Designing an antibody Fv against Mini-ribonuclease 3

The binder covers a mostly helical surface of Mini-ribonuclease 3 from Eubacteriales, where aromatic and other nonpolar side chains lie among acidic and polar ones. A short loop and the target's N-terminal stretch complete the patch.

Target sequence: MIIPFFTVDLREASASVLAYIGDSVYELYVRCHVAEKFSTSSGKMHKHTIKYSSATSQAVAMRALEKELTEEEDKYYRRGRNSNPNSMSKNAAPADYMEATGFESLLGYLFLDNQNARMEYIISKAFEYIDSQNKG

Starting Fv: VH: QVQLQESGPGLVKPSQTLSLTCSFSAFSLSIAFFQAGWIRQPSGKGLEWLAHILSNDKTYYNPSLKSRLTISKDTSKNQVSLKITSVTAADTAVYFCAHLTFLFKSFLYWGQGTLVTVSS VL: DIQMTQSTSSLSASVGDRVTITCRASQSISNNLNWYQQKPGKAVKLLIYPASRLESGVPSRFSGSGSGTDYTLTISSLQQEDFATYFCQQSGGSPFTFGQGTKLEIK

In silico complex, binder last:
């Protein structure tokens, strides 16, 4: 399998580009996690996936993770959080949408900077925080 | 700053079982996507992958040694272990444990290695 | 098994030189190739994964290239601390396999 490469300088990539990529990477990890844990019908797996991938759940995770960020990670998180797209108004809960965009921008940065182990740690902690809100 | 430390017997007699333990610090084995494994290096030779284990306890073994290998983890002790049965002089090597990334299957964090000698 | 071949076992160079280390797979591994640095008394260090992407914190003088069966590691301006043995490893098929290593000696 050919792994996609992104050759644009990360310092020049917009927060929306980083979040766009981070959204896809996070979704891949969520789907792998759900499929491994809940090997059931595709409809039920989609419901479990939404529990992790929703903007509300990403916001829960990002708020809990904020104290664990390095200075550089915090910079990319804040770039995404502070990038205010027009589409945000249709999804209601603007604060959650901003946090989710920050989370995705952070993950996009880690992926494109080849910090795969750090990214996998962050995603794993996100799952733990989301699971703790949804008592089992 | 994830750190891995191998612990092993140093000397093992032929036909015995070699047991190795890898202790992790600054990293929990109970985290999703956790993977770790063992690589060995005989003196003056290249590296040989032996086995790895996933967070859900799925195991993968080098087919050439599979019948003699057992990998396991103990999340309460934050340890990954390897056993090699029926050892011979060919099993004399430095044994490394390493953390394996989920997506790209690369060995990112390595221990310093522990020498195991199989000799009568 | 996918055999990984590093045709050069030992290479001598001077500080400042451009150094290239090659690795060939017995079949296509689709860029599932990693490069490692091993120094005596130190933990093995991952440099590049997959194929051409530097691990975080690795100096930019290191680069990887190649595709299919043929891969290279390049050090653009050799430094004193780059004296080490370099291994390639494939993760495209089971079992994971390593090249024999290339020992880089500084003149």
């Amino acid at each position: 399998m050919i792994i996609p490469f992104f050759t644009v300088d990360l310092r020049e990539a917009s927060a929306s580009v980083l979040a766009y990529i981070g959204d896809s990477v996070y979704e891949l990890y969520v789907r792998c996690h759900v499929a491994e844990k809940f090997s059931t019908s595709s409809g039920k797996m989609h419901k479990h996936t939404i529990k992790y991938s929703s903007a509300t759940s990403q916001a829960v995770a990002m708020r809990a993770l904020e104290k664990e960020l390095t200075e550089e990670e915090d910079k990319y998180y804040r770039r995404g959080r502070n990038s205010n797209p027009n589409s945000m108004s249709k999804n209601a809960a603007p604060a959650d949408y901003m946090e989710a965009t920050g989370f995705e921008s952070l993950l996009g940065y880690l992926f494109l900077d080849n910090q795969n182990a750090r990214m996998e740690y962050i995603i794993s902690k996100a799952f733990e925080y989301i699971d703790s809100q949804n008592k089992g | 700053q994830v750190q891995l430390q191998e612990s092993g017997p140093g000397l093992v007699k032929p036909s015995q079982t070699l047991s190795l333990t890898c202790s992790f610090s600054a990293f929990s084995l109970s985290i999703a996507f956790f993977q770790a494994g063992w690589i060995r290096q005989p003196s003056g030779k290249g590296l040989e992958w032996l086995a790895h284990i996933l967070s859900n306890d799925k195991t993968y073994y080098n087919p050439s040694l599979k019948s003699r290998l057992t990998i396991s983890k103990d999340t309460s002790k934050n340890q990954v272990s390897l056993k090699i049965t029926s050892v011979t002089a060919a099993d004399t090597a430095v044994y490394f444990c390493a953390h394996l990334t989920f997506l790209f299957k690369s060995f990112l964090y390595w221990g310093q290695g522990t020498l195991v000698t199989v000799s009568s | 098994d996918i055999q990984m071949t590093q045709s050069t076992s030992s290479l001598s160079a001077s500080v400042g030189d451009r150094v290239t280390i090659t690795c060939r797979a017995s079949q296509s591994i689709s860029n599932n190739l990693n490069w490692y640095q091993q120094k005596p008394g130190k933990a093995v260090k991952l440099l590049i994964y997959p194929a051409s992407r530097l691990e975080s914190g690795v100096p930019s003088r290191f680069s990887g290239s190649g595709s299919g069966t043929d891969y290279t590691l390049t050090i653009s301006s050799l430094q004193q601390e780059d004296f080490a043995t370099y291994f390639c490893q494939q993760s495209g098929g089971s079992p994971f396999t390593f090249g024999q290593g290339t020992k880089l000696e500084i003149k």

Residues are numbered sequentially along each chain, not by an antibody scheme, and binder residues are marked VH or VL. Every structure and binding outcome here is a computed prediction, not a measurement. Each candidate is made from, and compared with, the current lead, meaning the best design so far.

Q: Does VH L54R, in CDR-H2, raise predicted binding?

A: It does, and this candidate becomes the current lead. VH Leu54 has no steady contact, whereas the longer, positively charged arginine forms a salt bridge with target Glu36. Elsewhere, VH Phe27, VH Thr101 and VL Ser30 gain packing against target Tyr121, Ala117 and Ile2, respectively, while VH Asn56 stops packing against Glu36. The benefit may come from these wider adjustments as much as from the charge.

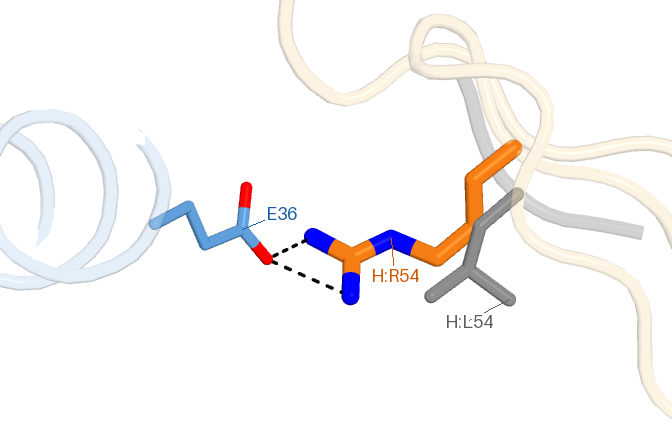
VH L54R beside target Glu36, with the old side chain in gray, the new one in orange and the target in blue. In every panel, a dashed line is a polar contact in that particular model; a bond that most other predictions lack is treated as absent in the text.

Q: In which direction does VH F104N, in CDR-H3, push predicted binding?

A: Steeply downward. VH Phe104 rests against target Ile3 and Asn116, and with asparagine there the Fv can no longer be placed reliably on the target. A small polar amide probably cannot replace the ring's broad nonpolar surface.

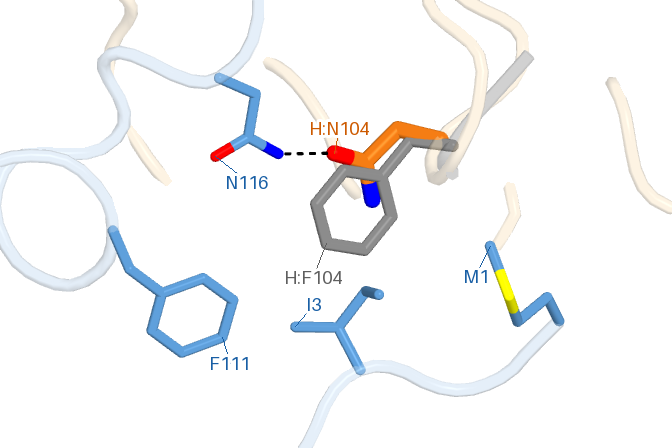
VH F104N with target Met1, Ile3, Phe111 and Asn116.

Q: Is modelled binding preserved, improved or reduced following VH R54K, in CDR-H2?

A: Reduced, so arginine stays. Lysine keeps the salt bridge to target Glu36, but the packing gained by VH Phe27, VH Thr101 and VL Ser30 disappears. New contacts from VH Phe33 to target His33 and VH Phe104 to target Met1 apparently do not compensate. The salt bridge alone therefore seems not to explain arginine's advantage.

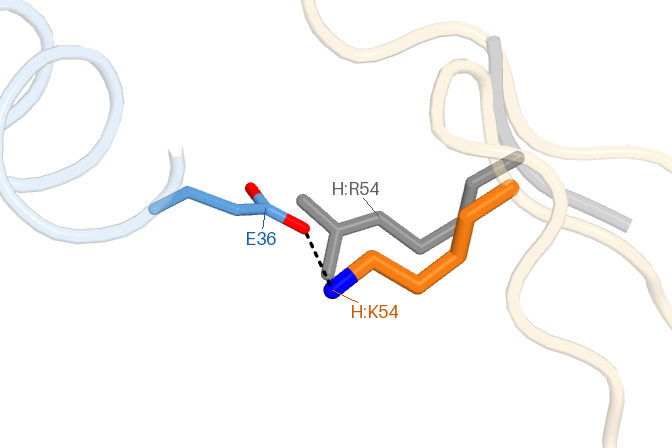
VH R54K beside target Glu36.

Q: Would VH F102L, in CDR-H3, be a gain or a loss for predicted binding?

A: A large loss. VH Phe102 lies against target Tyr29 and Cys32 while its backbone hydrogen-bonds to Glu120. The leucine candidate yields no trustworthy bound structure. Leucine is also nonpolar, which suggests that the ring's size and flat shape matter.

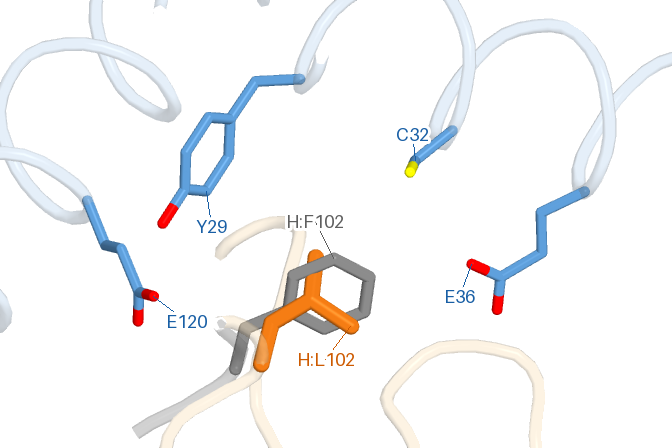
VH F102L with target Tyr29, Cys32, Glu36 and Glu120.

Q: Suppose VH F33Y is swapped into CDR-H1. Is that an upgrade for predicted binding?

A: No, a severe downgrade. VH Phe33 nestles against target Tyr29 and Phe127, and with tyrosine the binding arrangement becomes uncertain. The only addition is a hydroxyl, which may lack room or a hydrogen-bond partner among these rings.

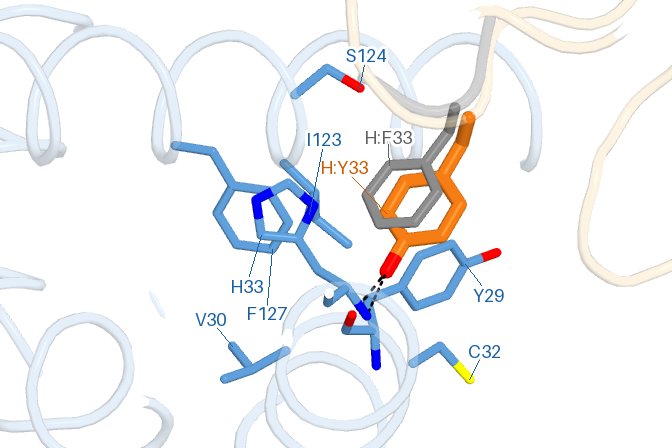
VH F33Y with target residues including Tyr29, Ile123, Ser124 and Phe127.

Q: Could you say whether VH I31L, in CDR-H1, is a favorable change for computed binding?

A: Yes, favorable, and it joins VH L54R in the current lead. VH Ile31 contacts only target Ser124, whereas leucine reaches Tyr121, Ser124, Lys125 and Glu128. Branching farther from the backbone seems to let the side chain lie along this helix. The gain comes even though VH Ala32 loses its packing against Ser124 and VL Arg53 its hydrogen bond to the backbone of target Phe111.

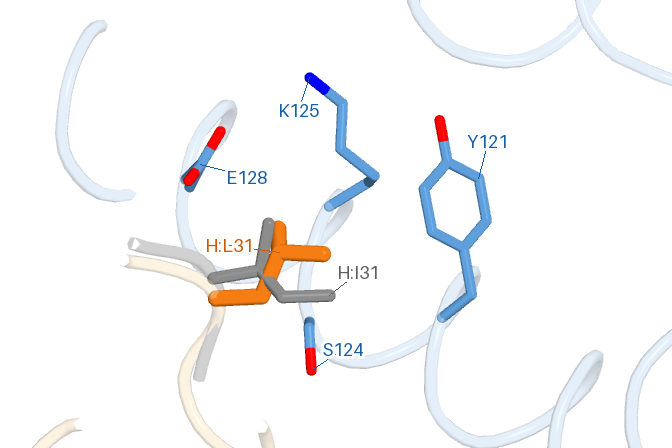
VH I31L with target Tyr121, Ser124, Lys125 and Glu128.

Q: With VH Leu31 now in place, does the CDR-H3 change VH F102L raise predicted binding?

A: It doesn't; it lowers it sharply. In the current lead, VH Phe102 still meets target Tyr29 and Cys32 and bonds to Glu120 through its backbone. Leucine again leaves no dependable complex, so better packing in CDR-H1 does not appear to make this ring dispensable.

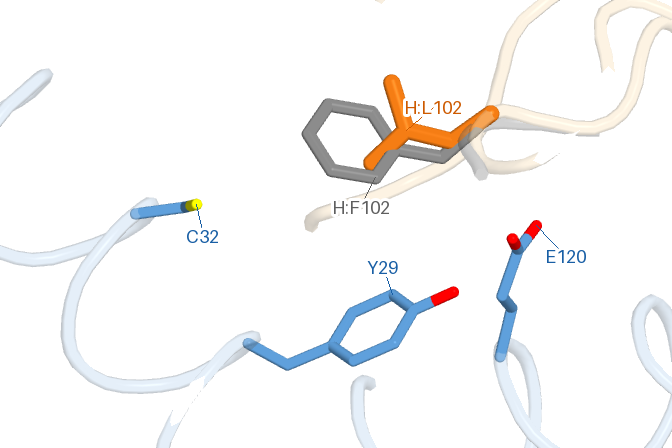
VH F102L with target Tyr29, Cys32 and Glu120.

Q: In which direction does VH L108V, in CDR-H3, push modelled binding?

A: Upward, and the change is carried into the current lead. Both leucine and valine touch target Ala117, but the neighbors gain contacts: VH Leu103 packs against target Tyr29, VH Tyr109 meets Ala117, and VL Arg53 hydrogen-bonds to target Asn114. The shorter side chain may let the surrounding loops settle closer.

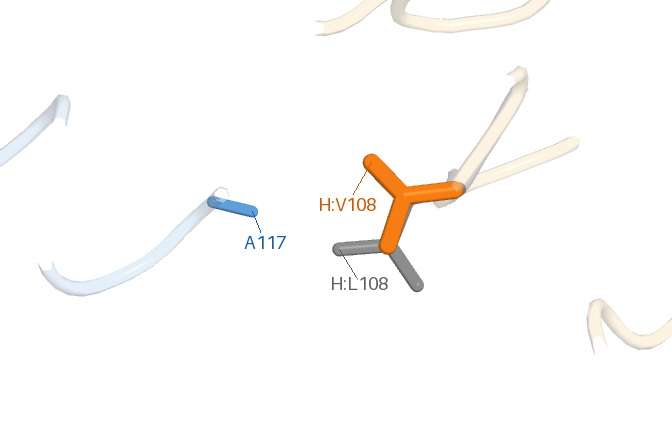
VH L108V beside target Ala117.

Q: Is predicted binding preserved, improved or reduced following VH T101V, in CDR-H3?

A: Reduced. Valine resembles threonine in shape and keeps the contact with target Ala117, but the hydrogen bond to target Asn116 is gone, and VH Leu103 leaves target Tyr29. VL Tyr49 and VL Arg53 gain hydrogen bonds to target Asn116 and the Phe111 backbone, respectively, yet threonine's hydroxyl seems to be worth more.

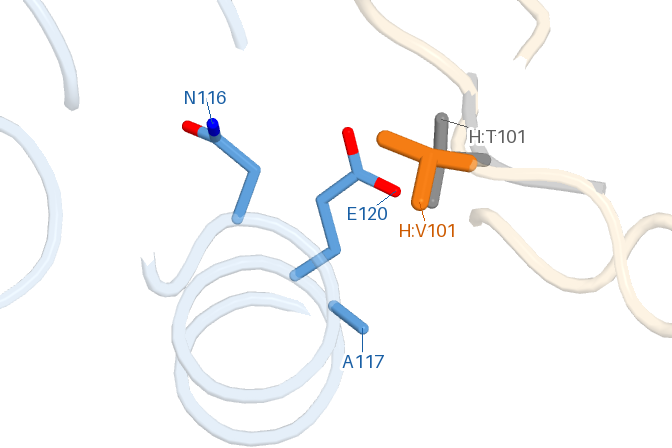
VH T101V with target Asn116, Ala117 and Glu120.

Q: Would VL R53F, in CDR-L2, be a gain or a loss for expected binding?

A: Neither one, and the current lead stands. VL Arg53 packs against target Phe6 and Asn114 and hydrogen-bonds to Asn114 and the Leu112 backbone. Phenylalanine only grazes target Phe5 and Asn114. The contacts do not explain why giving up so much costs so little.

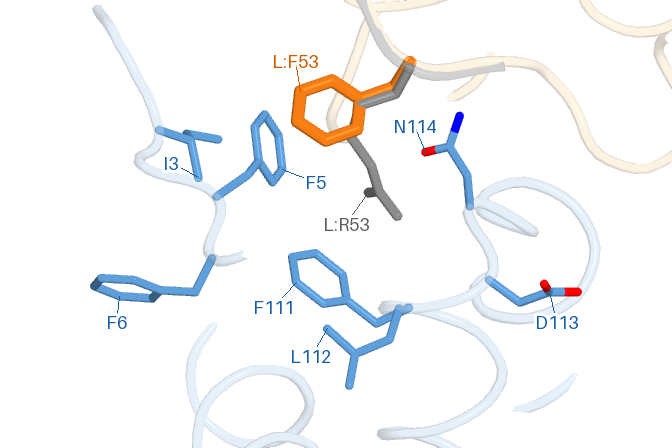
VL R53F with target residues including Phe5, Phe6, Leu112 and Asn114.

Q: Suppose VH R54D is swapped into CDR-H2. Is that an upgrade for modelled binding?

A: No, more of a wash, so arginine is kept. The salt bridge gives way to a negative charge close to target Glu36, normally a repulsive pairing. However, VH Asn56 gains a hydrogen bond to Glu36. The backbone bond to target Ser124 also passes to VH Ala32 from VH Phe33, which loses touch with target Ile123. The rearrangement may offset the repulsion, and a positive charge here appears optional.

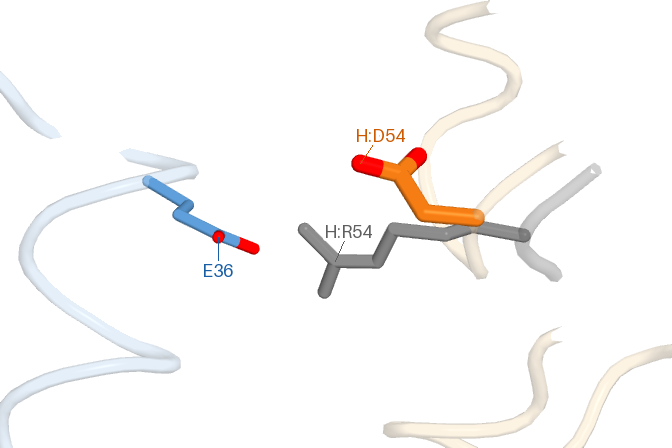
VH R54D beside target Glu36.

Q: Could you say whether VH F33S, in CDR-H1, is a favorable change for predicted binding?

A: No, unfavorable. Serine touches target Glu120 and hydrogen-bonds to Ser124, but gives up the ring's packing against target Tyr29, Ile123 and Phe127. VH Phe102 also loses target Tyr29 and Cys32, and VH Leu103 loses Tyr29. This suggests that VH Phe33 supports a nonpolar cluster shared with CDR-H3.

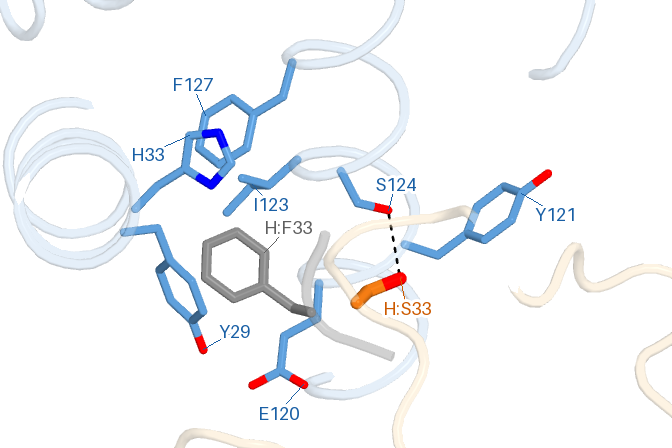
VH F33S with target residues including Tyr29, Glu120, Ile123, Ser124 and Phe127.

Q: Does VL N32D, in CDR-L1, raise computed binding?

A: It doesn't; the prediction is flat, and the change is not kept. VL Asn32 just brushes target Met1, while aspartate hydrogen-bonds to its backbone. A bond to a chain end, often mobile and exposed to water, may add little.

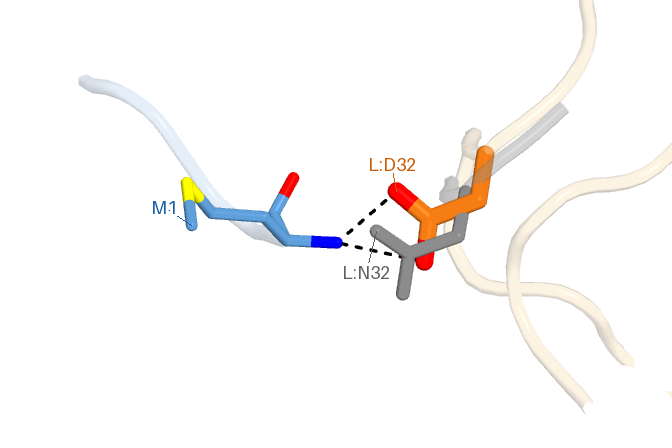
VL N32D beside target Met1.

Q: In which direction does VH L103D, in CDR-H3, push predicted binding?

A: Downward. Aspartate keeps leucine's contact with target Met1 and backbone bond to Glu120, and adds a hydrogen bond to the Met1 backbone. VH Phe33 also gains packing against target Ser124. However, both this position and VH Phe102 lose target Tyr29, and that nonpolar packing probably outweighs the additions.

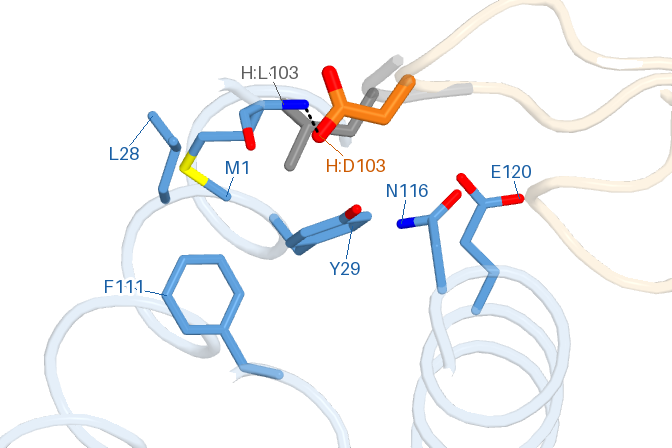
VH L103D with target residues including Met1, Tyr29 and Glu120.

The best design overall is the current lead, VH I31L+L54R+L108V with VL unchanged, and it is predicted to bind far better than the starting Fv.

Final Fv: VH: QVQLQESGPGLVKPSQTLSLTCSFSAFSLSLAFFQAGWIRQPSGKGLEWLAHIRSNDKTYYNPSLKSRLTISKDTSKNQVSLKITSVTAADTAVYFCAHLTFLFKSFVYWGQGTLVTVSS VL: DIQMTQSTSSLSASVGDRVTITCRASQSISNNLNWYQQKPGKAVKLLIYPASRLESGVPSRFSGSGSGTDYTLTISSLQQEDFATYFCQQSGGSPFTFGQGTKLEIK

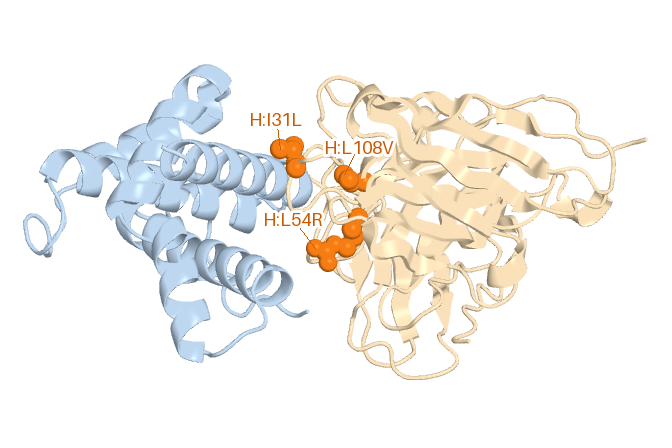
The whole final complex, with the target in pale blue, the binder in pale orange and the side chains of VH I31L+L54R+L108V as orange spheres.

Against this target, the predictions favor an interface built on phenylalanines: VH Phe33 against target Tyr29, Ile123 and Phe127, VH Phe102 against Tyr29 and Cys32, and VH Phe104 against Met1, Ile3 and Asn116. Around them they favor leucine at VH 103 to cover target Tyr29, leucine at VH 31 along the helix bearing Tyr121, a compact valine at VH 108 by Ala117, and threonine at VH 101 to hydrogen-bond with Asn116. VL Tyr49 and CDR-L2 meet the target loop around Asn114, although VL 53 tolerates phenylalanine.

Charge is a poorer guide: at VH 54, arginine is predicted to beat leucine and lysine, yet aspartate does about as well. The changes to avoid, on these predictions, are those that shrink the VH rings or add polarity to the nonpolar cluster, even by a single hydroxyl or in exchange for a new hydrogen bond.